A helical minibinder against a Streptomyces peptidoglycan binding-like domain

The target is a Streptomyces protein that contains a peptidoglycan binding-like domain. The site considered here is formed by short stretches of helix and the neighbouring loops, and it presents a mixture of nonpolar, polar and charged side chains.

The target sequence is MNMRRHLALASATAVLGGGLAIAPAASAGAVTAPADAPAKEYSCSKIWYSGTALTVRGHTGKRVIEVQCLLKLSQQTGKFWKNHGYKVDGIFGPNTERAVKYHQSKAHILVDGKVGKQTWKTLRTYKY

The binder, a miniprotein of 63 residues, starts as MSEIEFLIEFLRENGYEELAKFVEEKYRKEGMSLSILLMFVKEENKEIYREFMRELRKFRRRR

Structure prediction before any mutation:
């Protein structure tokens, strides 16, 4: 999903009562900052994905984390990543897609926001 | 000796076997560039990254 995480959200729309504030603003309660420890910003030195599986908006998991780490740590895209406040969260959302497009533009390859074999190669072979 | 080989040996000699193995596999399997490999090292341990960068500058001057 998964974009289908939205669909878990759809249950929320139907669940006025059951949703009981499923979104308890409590989670957003101003102090979510400490609870943001679960924000799941992954350590890039611990992610070991060496494959080239197609990775696109809506995907989650190790390959997404690897894409995000490569974007965050690249000299070409890292400032863009940091300046926009993006996080390595393992979720290929609109932010990650935008960063991939930025990379593709800098690498002078097709700018489609999708990480196929060509984009994997350029993400991994940046000049220092 | 290549700069990536120099990095791997440096990490090994300083007791960072797991990180050295990580770097070696990323390089060998995916051809990851030195600059990106260094950012992974820096993410793991800023002090060893700084030490290596000092050694790398010496290595480059001697070439």
């Amino acid at each position: 999903m998964n974009m289908r995480r939205h669909l878990a959200l759809a249950s929320a729309t139907a669940v006025l009562g059951g949703g009981l504030a499923i979104a308890p603003a409590a989670s957003a309660g101003a102090v979510t900052a400490p609870a943001d420890a679960p924000a799941k910003e992954y350590s890039c030195s611990k992610i070991w994905y060496s494959g080239t599986a197609l990775t696109v908006r809506g995907h989650t998991g190790k390959r997404v984390i690897e894409v995000q780490c490569l974007l965050k740590l690249s000299q070409q895209t890292g400032k863009f990543w940091k300046n926009h406040g993006y996080k390595v969260d393992g979720i290929f959302g609109p932010n990650t897609e935008r960063a991939v497009k930025y990379h593709q533009s800098k690498a002078h390859i097709l700018v489609d926001g999708k990480v196929g074999k060509q984009t994997w190669k350029t993400l991994r072979t940046y000049k220092y | 000796m290549s700069e990536i080989e120099f990095l791997i040996e440096f990490l090994r000699e300083n007791g960072y076997e797991e990180l050295a193995k990580f770097v070696e596999e990323k390089y060998r399997k995916e051809g990851m560039s030195l600059s990106i490999l260094l950012m992974f090292v820096k993410e793991e341990n800023k002090e060893i990254y700084r030490e290596f960068m000092r050694e790398l500058r010496k290595f480059r001057r001697r070439r």

All structures and changes in binding described here come from computational prediction, with no laboratory measurement. Each design is made from the reference, the best binder up to that point, and is compared with it. Replacements are always in the binder. The first reference is the starting sequence, which the model cannot place on the target with confidence.

The first design combines K26->G in the binder's second helix with I36->D in its third. Neither original residue has contacts that can be assigned. The modelled interface deteriorates, and the pair is dropped. The binder still lacks a reliable placement, so contacts offer no explanation, although glycine and aspartate are both generally poor at supporting a helix.

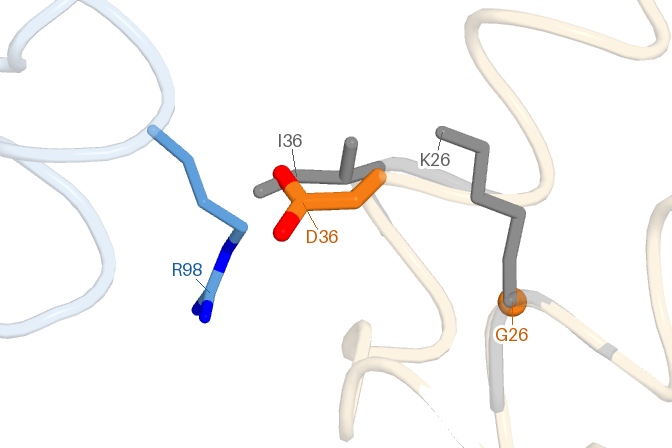
K26->G and I36->D are shown with target R98, the old binder laid onto the new pose, with old side chains gray, new ones orange and target residues blue. These views use one predicted model apiece and draw its polar contacts as dashes; the description keeps to bonds found in a majority of the models.

E18->L and K29->E both alter the second helix, again at positions with no assignable partners. One removes a negative charge and the other reverses a positive one. Here the modelled interface deteriorates. The placement remains uncertain and reveals no cause, and the starting sequence stays the reference.

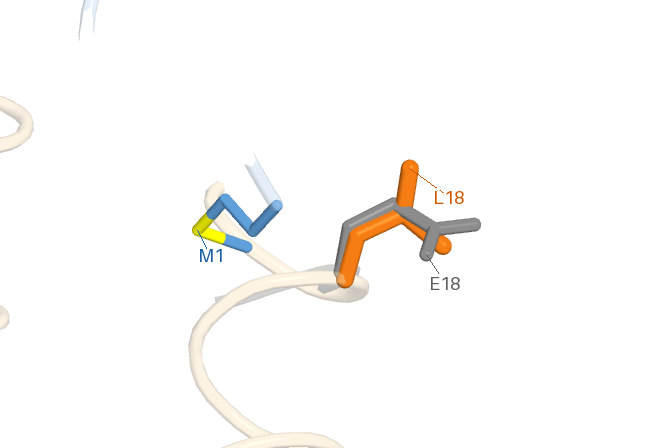
E18->L is shown with target M1, the old binder laid onto the new pose.

I36->M exchanges a branched nonpolar side chain, which has no defined contacts, for an unbranched one. The modelled interface improves greatly, and this design becomes the reference. The binder now has a well-defined position, with M36 resting against target L70, L73 and S74. Isoleucine branches right beside the backbone, whereas methionine is long and flexible, so it can probably reach this leucine-lined surface and adapt to its shape.

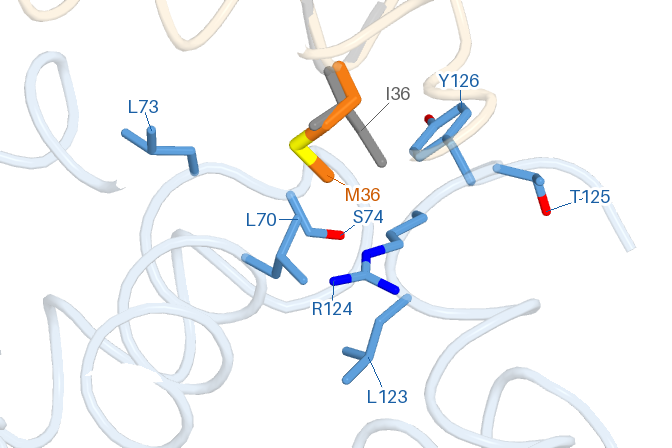
I36->M is shown with target L70, L73, S74 and L123 through Y126.

In the second helix, binder F22 lies against target S45, K46 and W48. With F22->L, which trades the ring for a smaller aliphatic group, the modelled interface deteriorates sharply. The binder can no longer be placed reliably, and F22 is retained. In this sequence, the broad contact of the ring may be needed to settle the helix against the target loop.

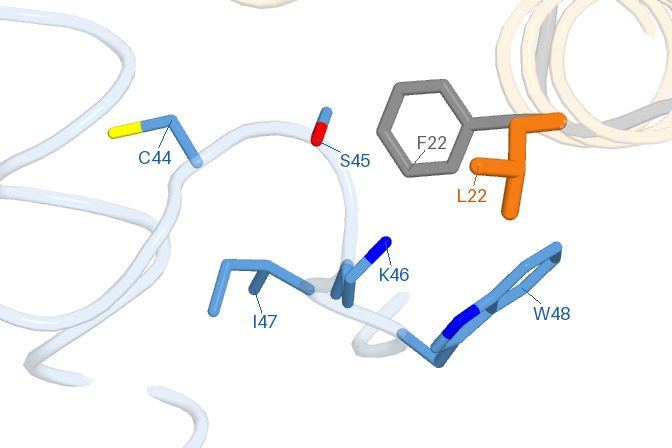
F22->L is shown on the reference pose with target C44 through W48.

F40->V shortens a residue one helical turn from binder M36, where the ring touches target C44, L70 and L73. A large deterioration of the modelled interface follows, and the design is set aside. No dependable pose remains. Valine is nonpolar, but it is probably too short to span the surface that phenylalanine covers.

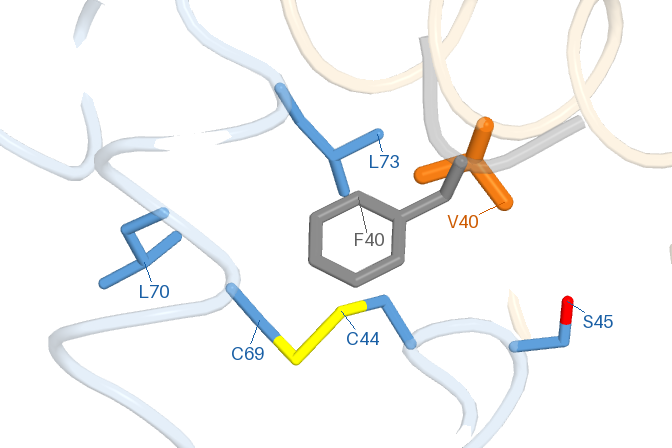
F40->V is shown with target C44, S45, C69, L70 and L73.

The next design pairs K26->L with F40->M. Binder K26 forms a salt bridge with target E66 and a hydrogen bond to the backbone of target I47, while F40 covers target C44, L70 and L73. The modelled interface deteriorates severely, leaving the reference unchanged. The placement again becomes uncertain. Leucine can make neither of the lysine's polar bonds, and methionine lacks a flat ring, so either replacement could be responsible.

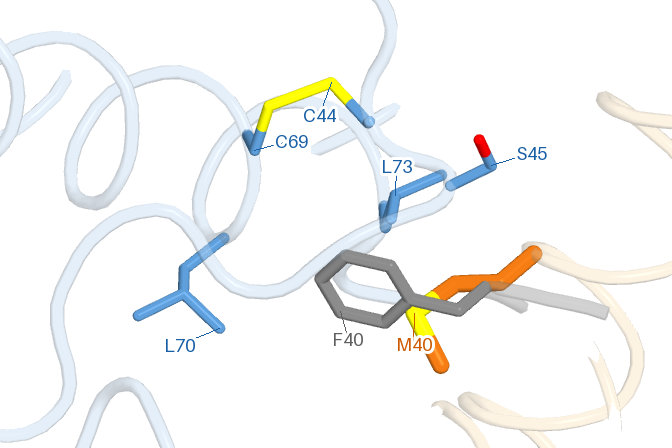
F40->M is shown with target C44, S45, C69, L70 and L73.

E30->S acts near the end of the second helix. The binder glutamate touches target S50 and forms a salt bridge with R124, but also lies close to the like charge of target E66. The modelled interface improves, and the serine is carried forward. S30 keeps contact with target S50 and R124, although the salt bridge is gone, as is the hydrogen bond from binder K26 to the I47 backbone. Relief of the repulsion with E66 plausibly outweighs these losses, so a salt bridge has to be judged together with the other charges around it.

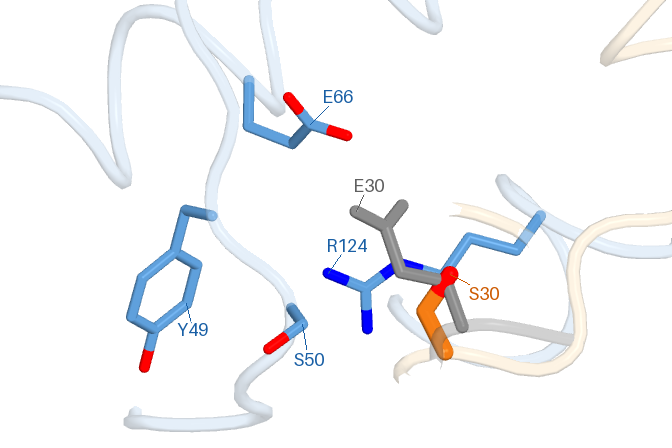
E30->S is shown with target Y49, S50, E66 and R124.

In the new reference, binder K26 leans on target W48 and pairs with E66. K26->A cuts it back to a methyl group. The modelled interface deteriorates markedly, so the lysine stays. A26 touches only target I47. Binder F22 and E25 both leave target W48, and F40 leaves C69, while F22 picks up I47 and binder M32 picks up R124. The lysine seems to supply a complementary charge and also to hold its neighbours in register.

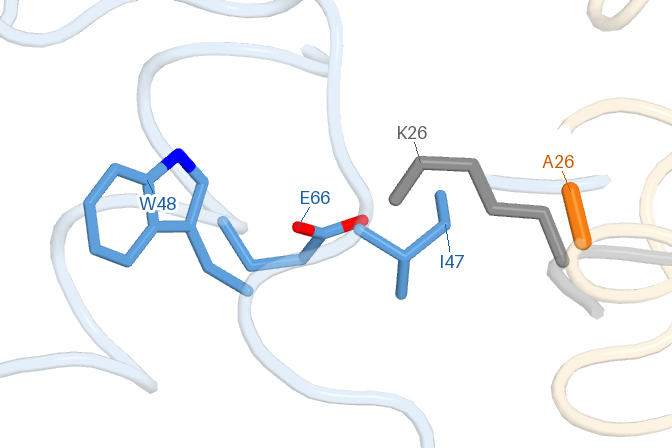
K26->A is shown with target I47, W48 and E66.

F22->A with K26->N changes both of the binder residues just discussed: the ring on target S45 and W48, and the lysine on W48 and E66. The modelled interface deteriorates greatly, and neither replacement is kept. The binder shifts, bringing A22 and N26 against target I47, and N26 forms a hydrogen bond to S50. Binder M32 gains contacts with I47 and R124, and F40 with K46, but binder E25 loses W48 and E43 loses its salt bridge to target K72. The new contacts apparently cannot make up for the original arrangement.

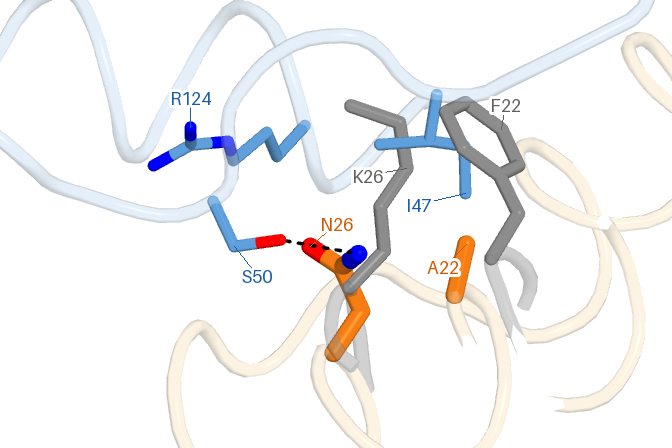
F22->A and K26->N are shown with target I47, S50 and R124, the old binder laid onto the new pose.

M36->Y puts an aromatic ring where binder methionine meets target L70, L73 and S74. The result is a steep deterioration of the modelled interface, and methionine is retained. The model finds no trustworthy placement. Tyrosine is probably too broad and rigid for a space that accepts a slender chain.

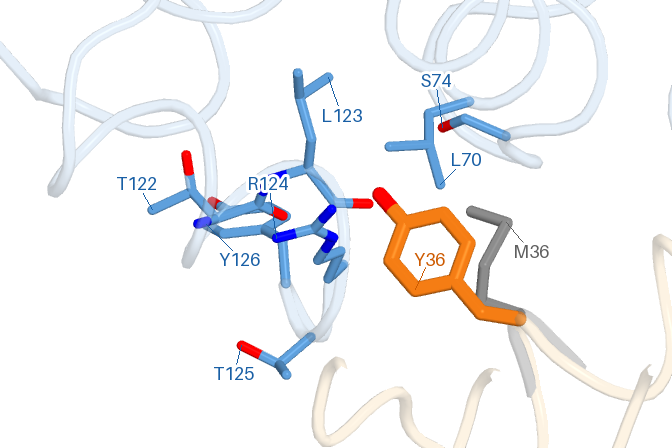
M36->Y is shown on the reference pose with target L70, S74 and T122 through Y126.

M36->S places a small polar side chain at the same position, facing the same three target residues. The modelled interface deteriorates strongly, and the reference stands. S36 donates a hydrogen bond to the backbone of target R124, and binder M32 comes into contact with that arginine, but position 36 no longer packs against the leucines. One hydrogen bond appears to be a poor exchange for that nonpolar contact.

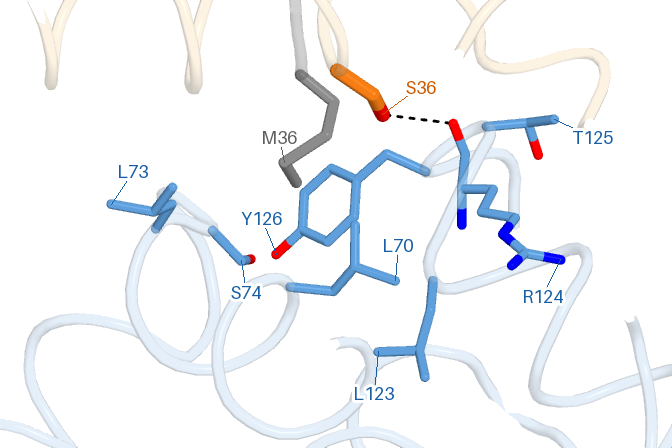
M36->S is shown with target L70, L73, S74 and L123 through Y126.

Another design joins F40->L to E51->A. Binder F40 now touches target C44, C69, L70 and L73, whereas E51, in the fourth helix, has no persistent partner on the target. The modelled interface deteriorates by a wide margin, and the design is discarded. L40 reaches only C44 and L73, A51 makes no lasting contact, and binder F22 gains target I47. Reduced coverage at position 40 is the likelier cause and agrees with the valine result, though the two replacements are not separated.

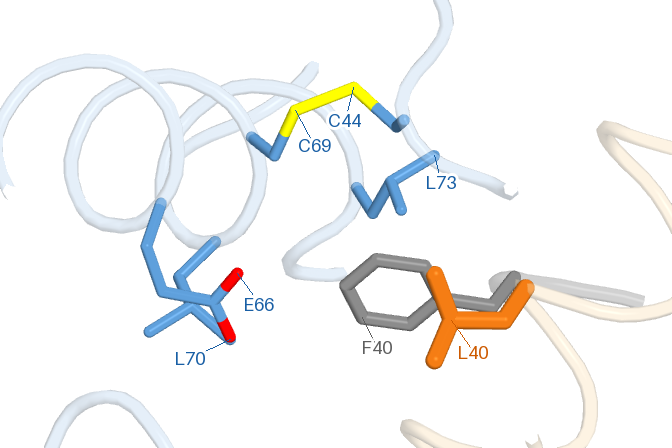
F40->L is shown with target C44, E66, C69, L70 and L73.

F22->L is next combined with E51->A. The binder ring rests on target S45 and W48, and the glutamate has no regular contact with the target. The modelled interface improves, and both replacements enter the reference. L22 keeps the two partners of the ring, while A51 still has none. The contacts do not explain the gain. Alanine may favor the fourth helix, or removing a charge may help indirectly. Because F22->L fared badly on its own, before S30 was present, its effect seems to depend on the rest of the sequence, and neither replacement can take sole credit.

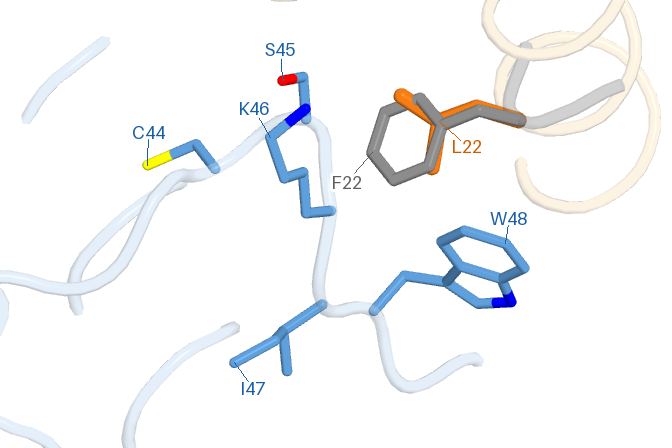
F22->L is shown with target C44 through W48.

K26->R and M36->L each preserve a chemical class, at the binder lysine paired with target E66 and the methionine lying on target L70, L73 and S74. The modelled interface deteriorates heavily, and both are rejected. A reliable pose is lost. Arginine has a bulkier charged tip, and leucine is shorter and branched, so shape may matter at either position.

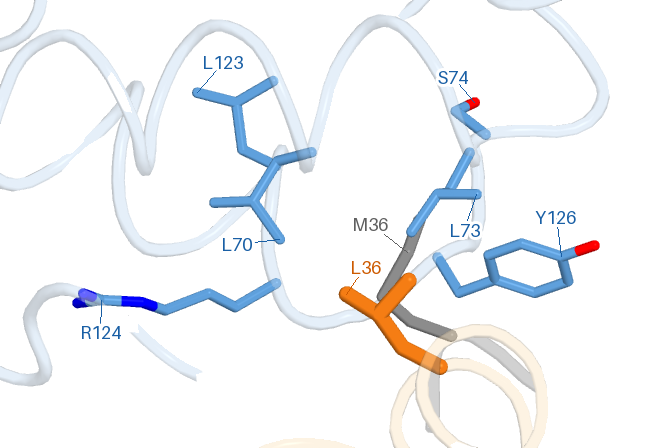
M36->L is shown with target L70, L73, S74, L123, R124 and Y126.

L22->V and F40->A shrink two nonpolar binder residues, the first touching target S45 and W48, the second C44, C69, L70 and L73. There is a large deterioration in the modelled interface, and the reference is kept. V22 only grazes S45, and A40 scarcely reaches L73. Both side chains look too short for their patches, although their separate costs are unknown.

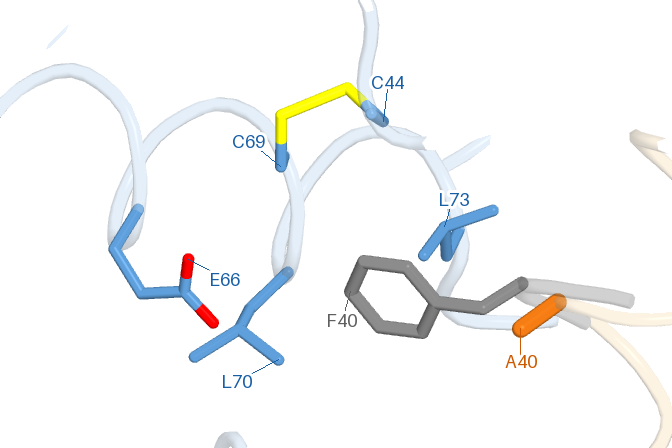
F40->A is shown with target C44, E66, C69, L70 and L73.

N45->D adds a negative charge in a binder loop, at a residue with no sustained target contact. The modelled interface is essentially unchanged, and the replacement is not adopted. D45 also makes no lasting contact, which probably explains why the charge matters so little.

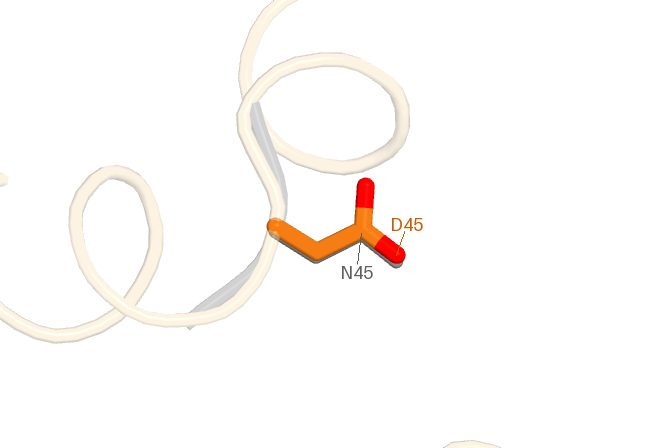
N45->D is shown with no target residue close enough to be drawn.

S35->E lengthens and charges a residue of the binder's third helix that has no consistent partner on the target. The modelled interface stays about level, and serine remains. E35 does reach target Y126, but this presumably peripheral contact brings no evident benefit.

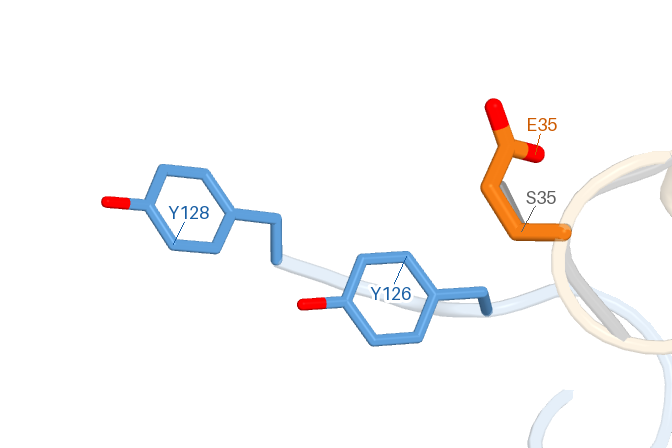
S35->E is shown with target Y126 and Y128.

The best design overall therefore carries I36->M, E30->S, F22->L and E51->A. Its modelled interface is greatly improved over the start and is predicted with confidence.

Its sequence is MSEIEFLIEFLRENGYEELAKLVEEKYRKSGMSLSMLLMFVKEENKEIYRAFMRELRKFRRRR

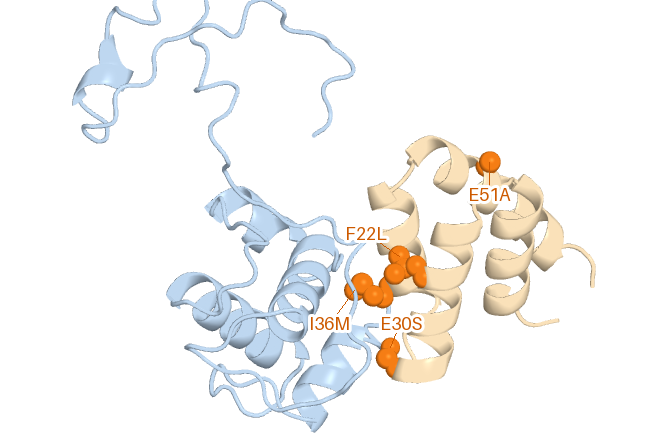
The final complex is shown with the target pale blue, the binder pale orange and the side chains that differ from the start as orange spheres.

For this target, the predictions favor a nonpolar centre supplied by the binder's third helix. Position 36 is best served by a long, unbranched methionine against target L70, L73 and S74, and position 40 by a phenylalanine spanning C44, C69, L70 and L73. Around them, binder M39 touches target L73 and Q75, binder E43 pairs with target K72, binder E44 hydrogen-bonds to target S45, and binder S33 makes a backbone hydrogen bond with target R124. These supporting residues are never varied, so their individual value is unknown.

Along the second helix, the predictions favor lysine at position 26 opposite target E66 and a small neutral residue at position 30 beside target S50 and R124. Position 22 suits a sizeable nonpolar side chain on target S45 and W48, with leucine succeeding only in the company of binder S30 and A51. The predictions argue against a negative charge next to E66, removal of the lysine that pairs with it, branched, aromatic or small polar side chains at position 36, and any shrinking of the ring at position 40.